# Substitutions in a minibinder against the ribonuclease VapC

Target, the bacterial ribonuclease VapC: MSFVLDASVVVAWLLDDEDDPVARAVLERLASEAALVPQAWHVEVRSALLGAERRGRLQPAQADDCLGRARELPVQTDSSPDLDRAFALARARRLSVYDALYLELALRTGTPLATLDRALTGAARAESVGLVRGSTSPDSA

Starting design, a 66-residue minibinder: MKEKILKLLKEAKNGGFMSLAFKYIIKYVNLKKSGKLTDEKFEKLKKEFKKELKERKKEKKKKKKQ

Structure prediction before any mutation:
Amino acid sequence: MSFVLDASVVVAWLLDDEDDPVARAVLERLASEAALVPQAWHVEVRSALLGAERRGRLQPAQADDCLGRARELPVQTDSSPDLDRAFALARARRLSVYDALYLELALRTGTPLATLDRALTGAARAESVGLVRGSTSPDSA
Amino acid sequence: MKEKILKLLKEAKNGGFMSLAFKYIIKYVNLKKSGKLTDEKFEKLKKEFKKELKERKKEKKKKKKQ
């Protein structure tokens, strides 16, 4: 089983910003499922960490540590995006082209998408892409 | 083993230490994929996680007082 992993989820894990049920559910899935990412994911993670450093959220040593942890994450990087499809999706769903790459990957591979971005979540629903959902049931059987 | 790791990670997530949970799930996944995961190594990993969680909780309390 696999899922497409948005950089927003990884940044939430690294920065301890949110007690988000979706981020928690995705972390639990990593124990048994493969994470698929577009090539841009690697850039986005680095951009987010550097941004956090520049805003004073992270000291340089902390940002280096976060990057090291992100590098150790065993992701499968997509090498063959359909960029024209991603552009069309971005236009239709009012996403950035970068966000649309996640949607394109999920559509092409038939896999659910894990994201904390509301716009990408809405676009995934509009395209009938499955979403990794957080569990809010405390004692579900 | 999966159930035990998930309970351990829940303690970190409820305490606001997602980055620590992330560190240890990566270690777990890499051991499992390499075929090197044993009960002994899992217990060692669990002990290391609990020790670091305790240390981070102490540091968080110290910063809150300052």
């Amino acid at each position: 089983m696999s899922f497409v992993l948005d950089a927003s989820v990884v940044v939430a894990w690294l920065l301890d910003d949110e007690d988000d049920p979706v981020a928690r559910a995705v972390l639990e899935r990593l124990a048994s499922e493969a994470a698929l990412v577009p090539q841009a994911w690697h850039v986005e993670v680095r951009s987010a960490l550097l941004g956090a450093e520049r805003r004073g959220r992270l000291q340089p040593a902390q940002a280096d540590d976060c990057l090291g942890r992100a590098r150790e994450l065993p992701v499968q990087t997509d090498s063959s995006p359909d960029l024209d499809r991603a552009f069309a999706l971005a236009r239709a769903r009012r996403l950035s082209v970068y966000d649309a790459l996640y949607l394109e990957l999920a559509l092409r591979t038939g896999t659910p998408l894990a994201t904390l971005d509301r716009a990408l979540t809405g676009a995934a629903r509009a395209e009938s892409v499955g979403l990794v959902r957080g569990s809010t049931s405390p004692d579900s059987a | 083993m999966k159930e035990k790791i998930l309970k351990l990670l829940k303690e970190a997530k409820n305490g606001g230490f997602m980055s620590l949970a992330f560190k240890y799930i990566i270690k777990y996944v890499n051991l499992k994929k390499s075929g090197k995961l044993t009960d002994e190594k899992f217990e060692k990993l669990k002990k290391e996680f609990k020790k670091e969680l305790k240390e981070r909780k102490k540091e968080k309390k110290k910063k809150k007082k300052q």

The site was a largely helical face of VapC, with a hydrophobic patch (Trp13, Leu14, Leu27, Ala31, Leu73) bordered by charged residues (Asp16, Arg24, Glu28, Arg69, Glu72). The starting binder laid its second helix across the patch, while its first helix ran past target Arg24 and Glu28. Nothing was tested at the bench, so all structures and effects on binding are computed predictions.

Each trial made one or two substitutions in the best design so far, called the current lead, and was compared with it.

## Trial 1: I26V

I26V was predicted to be helpful and was carried forward. In helix 2, valine lay against target Glu72 and Leu73 just as isoleucine had, and binder Met18 gained contact with target Arg24. The shorter side chain may have let the helix settle more comfortably.

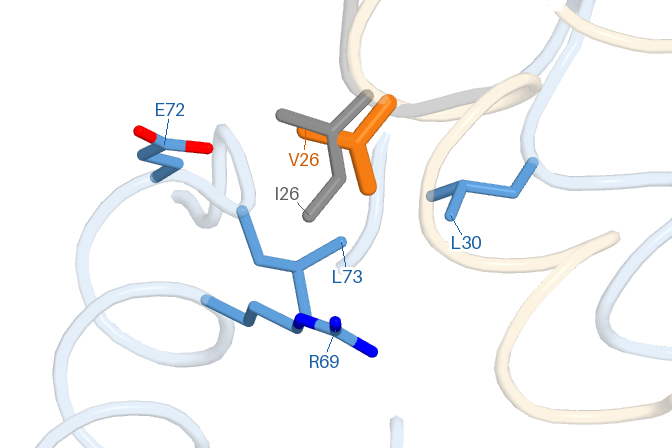
I26V near target Leu30, Arg69, Glu72 and Leu73, with the old side chain gray, the new one orange and target residues blue. These views use one predicted model apiece and draw its polar contacts as dashes; only those that persist from model to model count as bonds in the text.

## Trial 2: K2R

K2R was predicted to be neutral and was not kept. The helix 1 lysine had hydrogen-bonded to target Ser32, whereas arginine found no lasting partner, and binder Val29 left target Pro74. These contacts apparently contributed little.

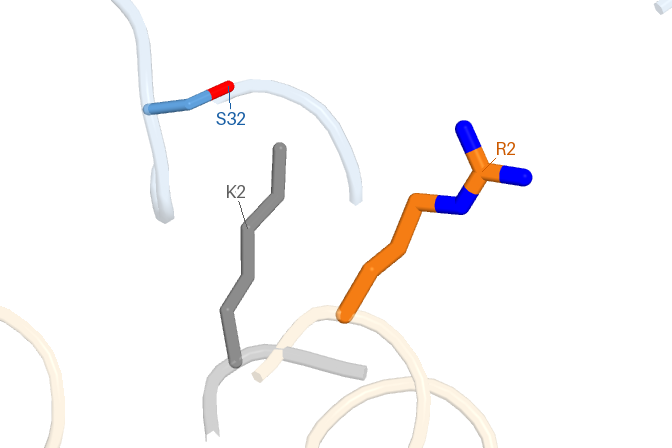
K2R beside target Ser32.

## Trial 3: K10H and I25W

Together, K10H and I25W ranked worse than the current lead. Binder Lys10 in helix 1 had only grazed target Glu28, while Ile25 in helix 2 had rested on target Leu27 and Leu30. The variant could not be placed reliably, so its contacts are unknown. Tryptophan may have been too bulky, but the histidine could also have been responsible.

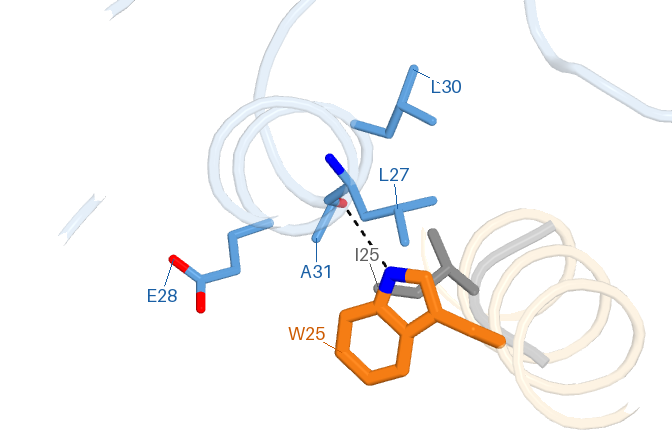
I25W with target Leu27, Glu28, Leu30 and Ala31.

## Trial 4: K32R

K32R was predicted to be harmless, and the lead stayed as it was. Both side chains reached from helix 2 to hydrogen-bond with the backbone of target Ala31, which suggests that either long, positively charged donor could serve.

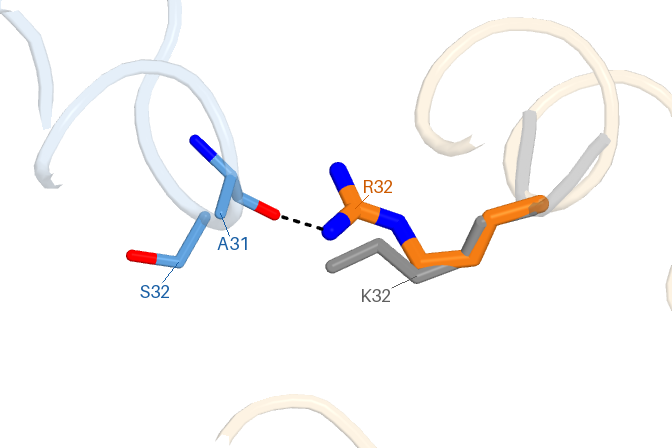
K32R beside target Ala31 and Ser32.

## Trial 5: L6Y

L6Y was predicted to be harmful. Leucine in helix 1 had lain against target Glu28, but tyrosine made only glancing contact with it. The larger, more rigid side chain probably fitted this surface less well.

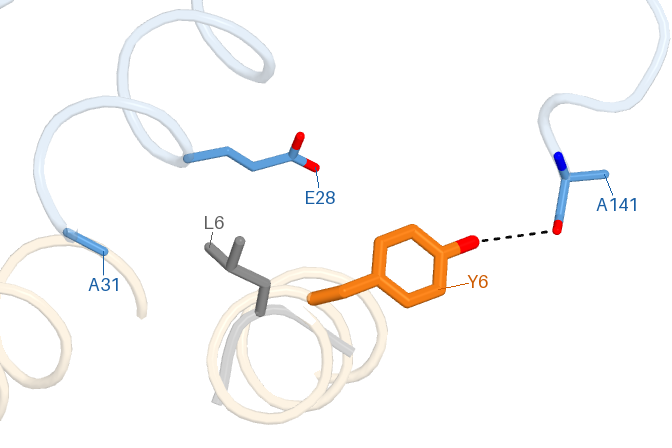
L6Y with target Glu28, Ala31 and Ala141.

## Trial 6: K41A

K41A ranked better and joined the lead. Neither residue at this helix 3 position held a contact with VapC. Elsewhere, binder Lys13 met target Leu27, binder Asn14 hydrogen-bonded to target Arg24, and binder Ser19 touched target Leu14. Alanine favors helices and may have steadied the fold, although the contacts do not show how the effect traveled.

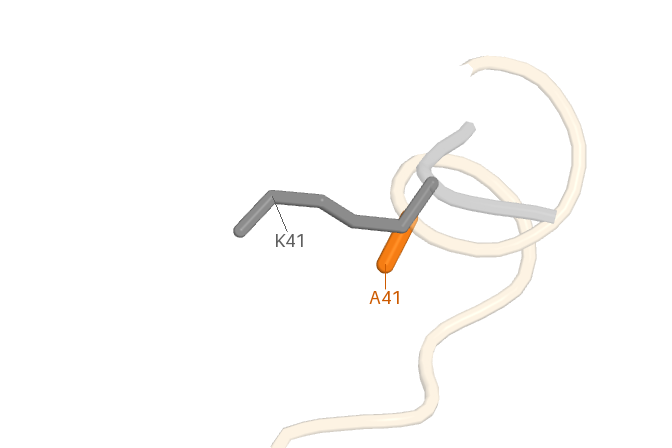
K41A, with no target residue near enough to draw.

## Trial 7: N14Q and K33F

The pair N14Q and K33F was predicted to be deleterious. Glutamine in helix 1 lost the asparagine's hydrogen bond to target Arg24, while phenylalanine in helix 2 kept the lysine's contact with target Pro74. Binder Arg56 also came close to the similarly charged target Arg69. The missing bond is a plausible cause, though neither substitution was tried alone.

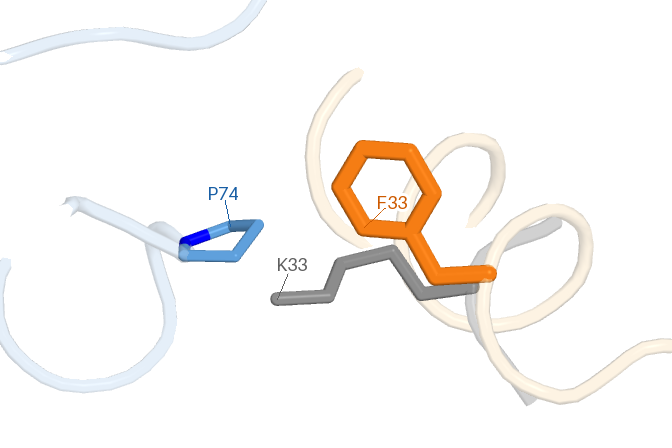
K33F beside target Pro74.

## Trial 8: N30Q

N30Q ranked far worse. Glutamine in helix 2 preserved the hydrogen bond to the backbone of target Glu72 but lost contact with target Pro74. Farther away, binder Met18 and Ser19 shifted toward target Asp17, giving up backbone bonds to target Asp16 and Trp13 respectively, and the bond to target Arg24 disappeared. One extra methylene may have been enough to displace the helix.

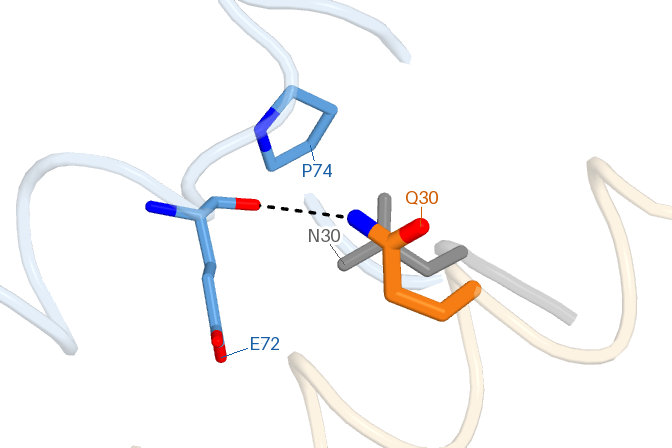
N30Q with target Glu72 and Pro74.

## Trial 9: F17L and A21Y

Combining F17L with A21Y was predicted to be harmful. Binder loop position 17 only brushed target Asp16 with either side chain. In helix 2, alanine had just reached target Leu27, whereas tyrosine pressed against both Leu27 and Glu28. All three contacts gained with K41A vanished, so the ring may have wedged the partners apart.

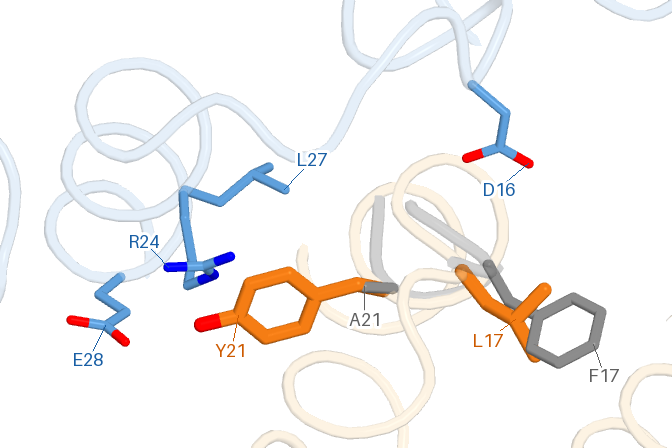
A21Y and F17L with target Asp16, Arg24, Leu27 and Glu28.

## Trial 10: K13M and N14D

K13M with N14D ranked far better, and both helix 1 substitutions were kept. Binder Lys13 had touched target Leu27 and formed a salt bridge with target Glu28. Methionine gave up that bridge but lay along target Arg24, Leu27 and Glu28, with a backbone hydrogen bond to Arg24. Aspartate turned the asparagine's hydrogen bond with Arg24 into a salt bridge.

Binder Leu9 and Ala21 also settled against target Leu27, and Lys10 against target Glu28, while Met18 and Phe22 each lost a contact. Replacing a positive charge with a hydrophobic chain and adding a negative charge next door probably suited Arg24, but the credit cannot be divided.

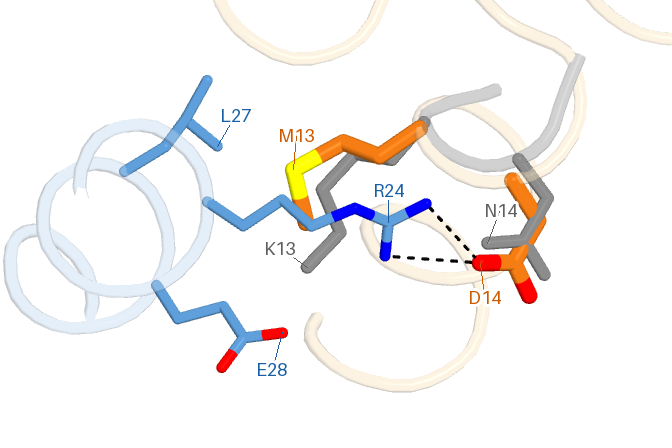
K13M and N14D with target Arg24, Leu27 and Glu28.

## Trial 11: L6H and I25F

L6H and I25F together were predicted to be strongly deleterious. Histidine still touched target Glu28, and phenylalanine still covered target Leu27, Leu30 and Ala31. However, binder Leu9, Lys10 and Ala21 lost their recently gained contacts. Either ring could have lifted helix 1 away.

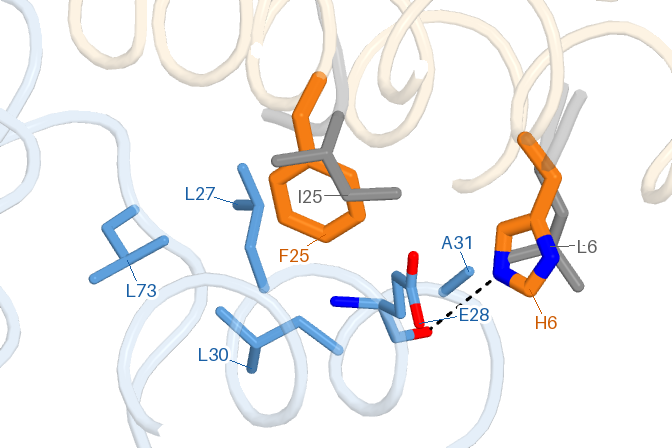
I25F and L6H with target Leu27, Glu28, Leu30, Ala31 and Leu73.

## Trial 12: D39E

D39E left the ranking about unchanged and was not adopted. The substitution conserved the charge at a helix 3 position where neither side chain engaged VapC.

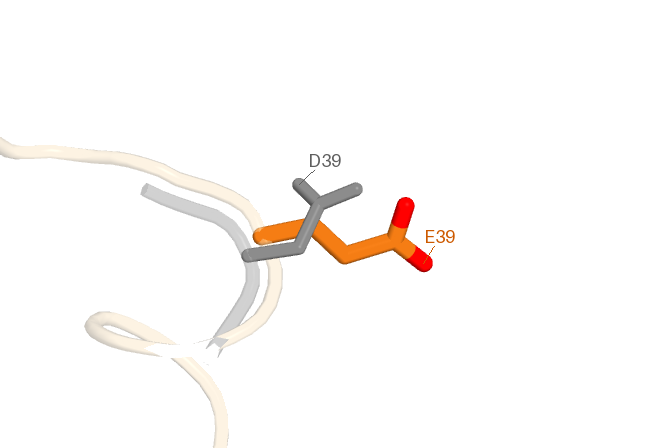
D39E, with no target residue close enough to show.

## Trial 13: L6H and M18N

Pairing L6H with M18N ranked far worse. Histidine again stayed against target Glu28. In helix 2, asparagine kept the methionine's contact with target Trp13 and its backbone bond to Asp16, but traded contact with target Ala23 for a hydrogen bond to the backbone of target Glu18. Binder Lys2, Leu9 and Lys10 all lost contacts. Helix 1 had now loosened in both L6H variants, which casts suspicion on the histidine without clearing its partners.

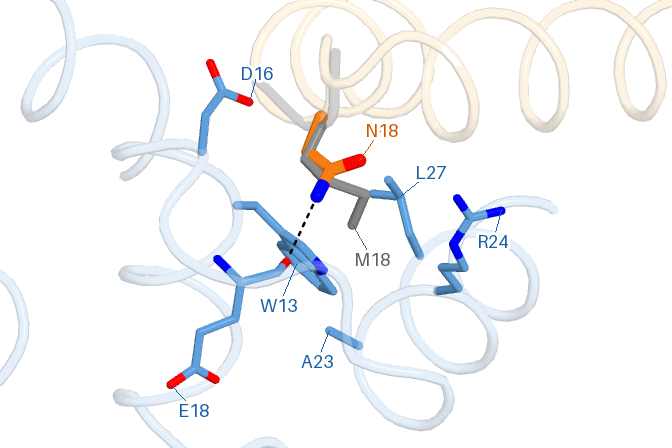
M18N with target Trp13, Asp16, Glu18, Ala23, Arg24 and Leu27.

## Trial 14: L9A and K10R

L9A with K10R was predicted to be beneficial, and the pair entered the lead. In helix 1, alanine gave up the leucine's contact with target Leu27, while arginine kept the lysine's contact with target Glu28 and added a salt bridge. Binder Leu6 and Val29 reached target Ala31, and Phe22 regained target Leu27. Binder Met13 withdrew from target Leu27 and Glu28, and Ala21 from Leu27. The new bridge offers a likely explanation, although the smaller alanine may also have helped the helices reseat.

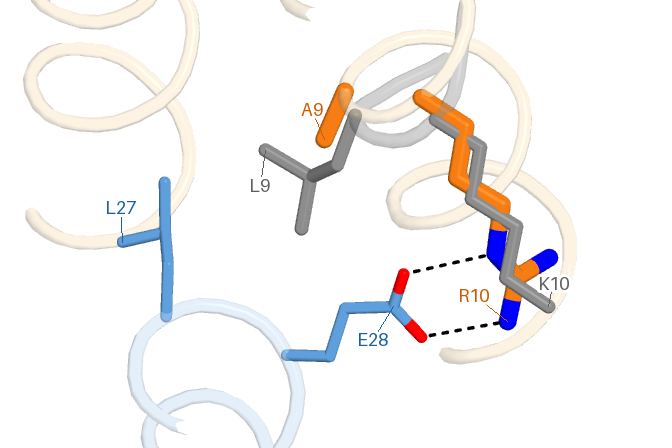
K10R and L9A with target Leu27 and Glu28.

## Trial 15: Y28M

Y28M ranked worse. The helix 2 tyrosine had only skimmed target Ala31, methionine made no persistent contact, and neighboring binder Val29 lost target Pro74. So little direct contact hardly explains the result, and the ring may instead have supported the binder's own structure.

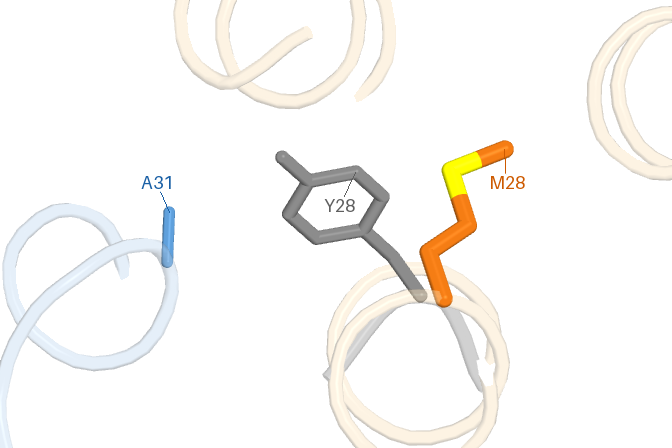
Y28M beside target Ala31.

## Trial 16: F17M and S19T

F17M with S19T was predicted to be neutral, so neither was kept. Binder position 17 remained marginal, brushing target Asp17 instead of Asp16. At the start of helix 2, serine had bonded to the backbone of target Trp13 and held Asp16 through both backbone and side chain. Threonine made the latter two bonds with target Asp17 instead, retained contact with target Leu14 and added Leu15. Binder Met18 also switched to Asp17. The new network apparently compensated for the old.

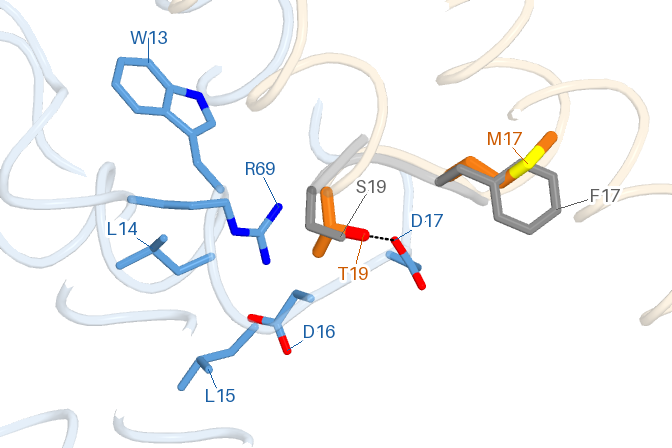
S19T and F17M with target Trp13, Leu14, Leu15, Asp16, Asp17 and Arg69.

## Trial 17: S19I

S19I was predicted to be very harmful. Isoleucine lost the serine's bonds to target Trp13 and Asp16, instead touching target Asp17 and Arg69 and bonding to Asp17 through its backbone alone. Binder Met18 left target Trp13, and Phe22 left target Leu14. Since the threonine variant had tolerated a similar move toward Asp17, the missing hydroxyl, perhaps with the added bulk, was the likelier problem.

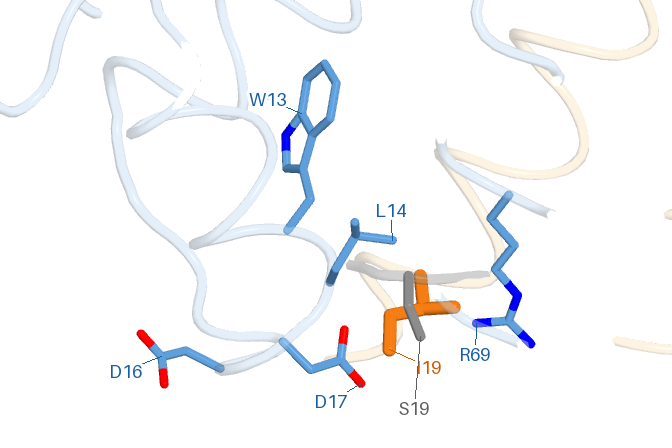
S19I with target Trp13, Leu14, Asp16, Asp17 and Arg69.

## Trial 18: L6F and R10W

With L6F and R10W, the design ranked far worse. Phenylalanine added target Leu27 to the leucine's contacts with Glu28 and Ala31. Tryptophan abandoned the salt bridge to target Glu28 and lay against target Arg24 and the stretch from Ser135 to Pro138. Binder Ile25 lost target Leu30 and Ala31, and Val29 also lost Ala31. The new aromatic contacts seemingly could not offset the lost charge pair and hydrophobic fit.

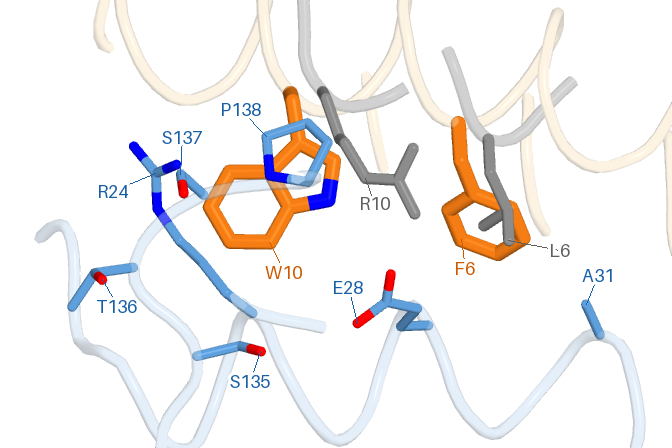
R10W and L6F with target Arg24, Glu28, Ala31 and Ser135 through Pro138.

## Trial 19: I25V

I25V was predicted to be harmless but brought no gain and was not kept. Valine touched target Leu27, Leu30 and Ala31 just as isoleucine had, suggesting that a compact branched side chain was sufficient.

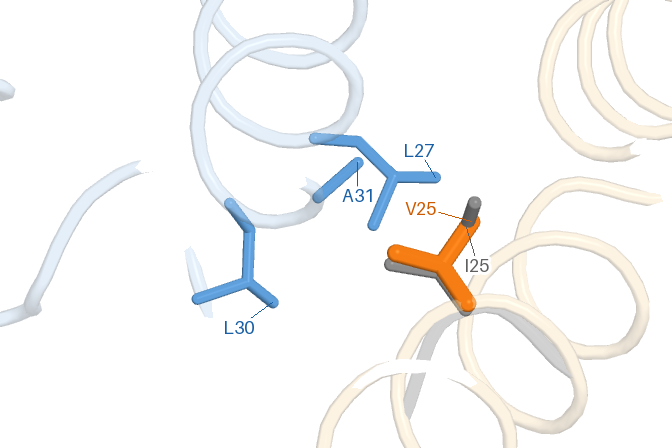
I25V with target Leu27, Leu30 and Ala31.

## The final design

The best design overall came from trial 14 and carried L9A, K10R, K13M, N14D, I26V and K41A. It ranked far better than the starting design, and its interface was predicted with confidence.

Final sequence: MKEKILKLAREAMDGGFMSLAFKYIVKYVNLKKSGKLTDEAFEKLKKEFKKELKERKKEKKKKKKQ

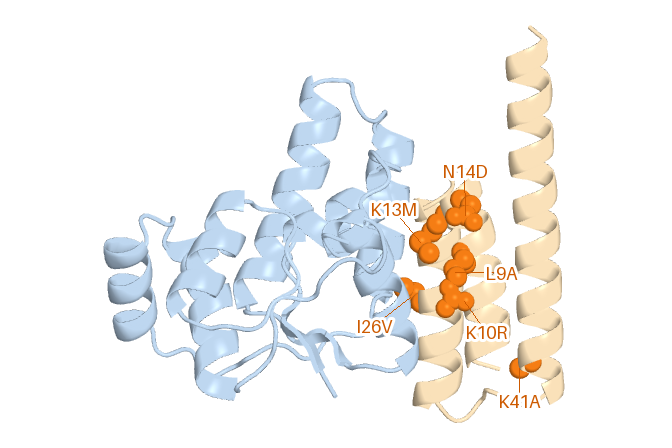
The final complex, with the target pale blue, the binder pale orange and side chains that differ from the start as orange spheres.

## What VapC wants from a binder

The predictions favored a hydrophobic center on binder helix 2. Phe22, which was never varied, spanned target Trp13, Leu14, Leu27, Arg69 and Leu73. Around it, compact branched residues did well: isoleucine or valine at binder position 25 against target Leu27, Leu30 and Ala31, and valine at 26 against target Glu72 and Leu73.

Polar contacts held both ends of that helix. The predictions favored a small hydroxyl-bearing residue at binder position 19, by the target's Asp16 loop, and asparagine over glutamine at 30, by target Glu72 and Pro74. Lysine or arginine served at 32.

On helix 1, the favored designs matched the target's charges, with binder Asp14 and Met13 facing target Arg24 and binder Arg10 facing target Glu28. Each of these arrived as part of a pair, so their individual worth is uncertain. Leucine was preferred at binder position 6, and tyrosine at 28 and alanine at 41 were favored despite little or no target contact.

The predictions argued against isoleucine at binder position 19, a longer amide at 30, and new rings at 6, 10, 21 or 25. Every variant with such a ring ranked worse, though only L6Y was tried alone.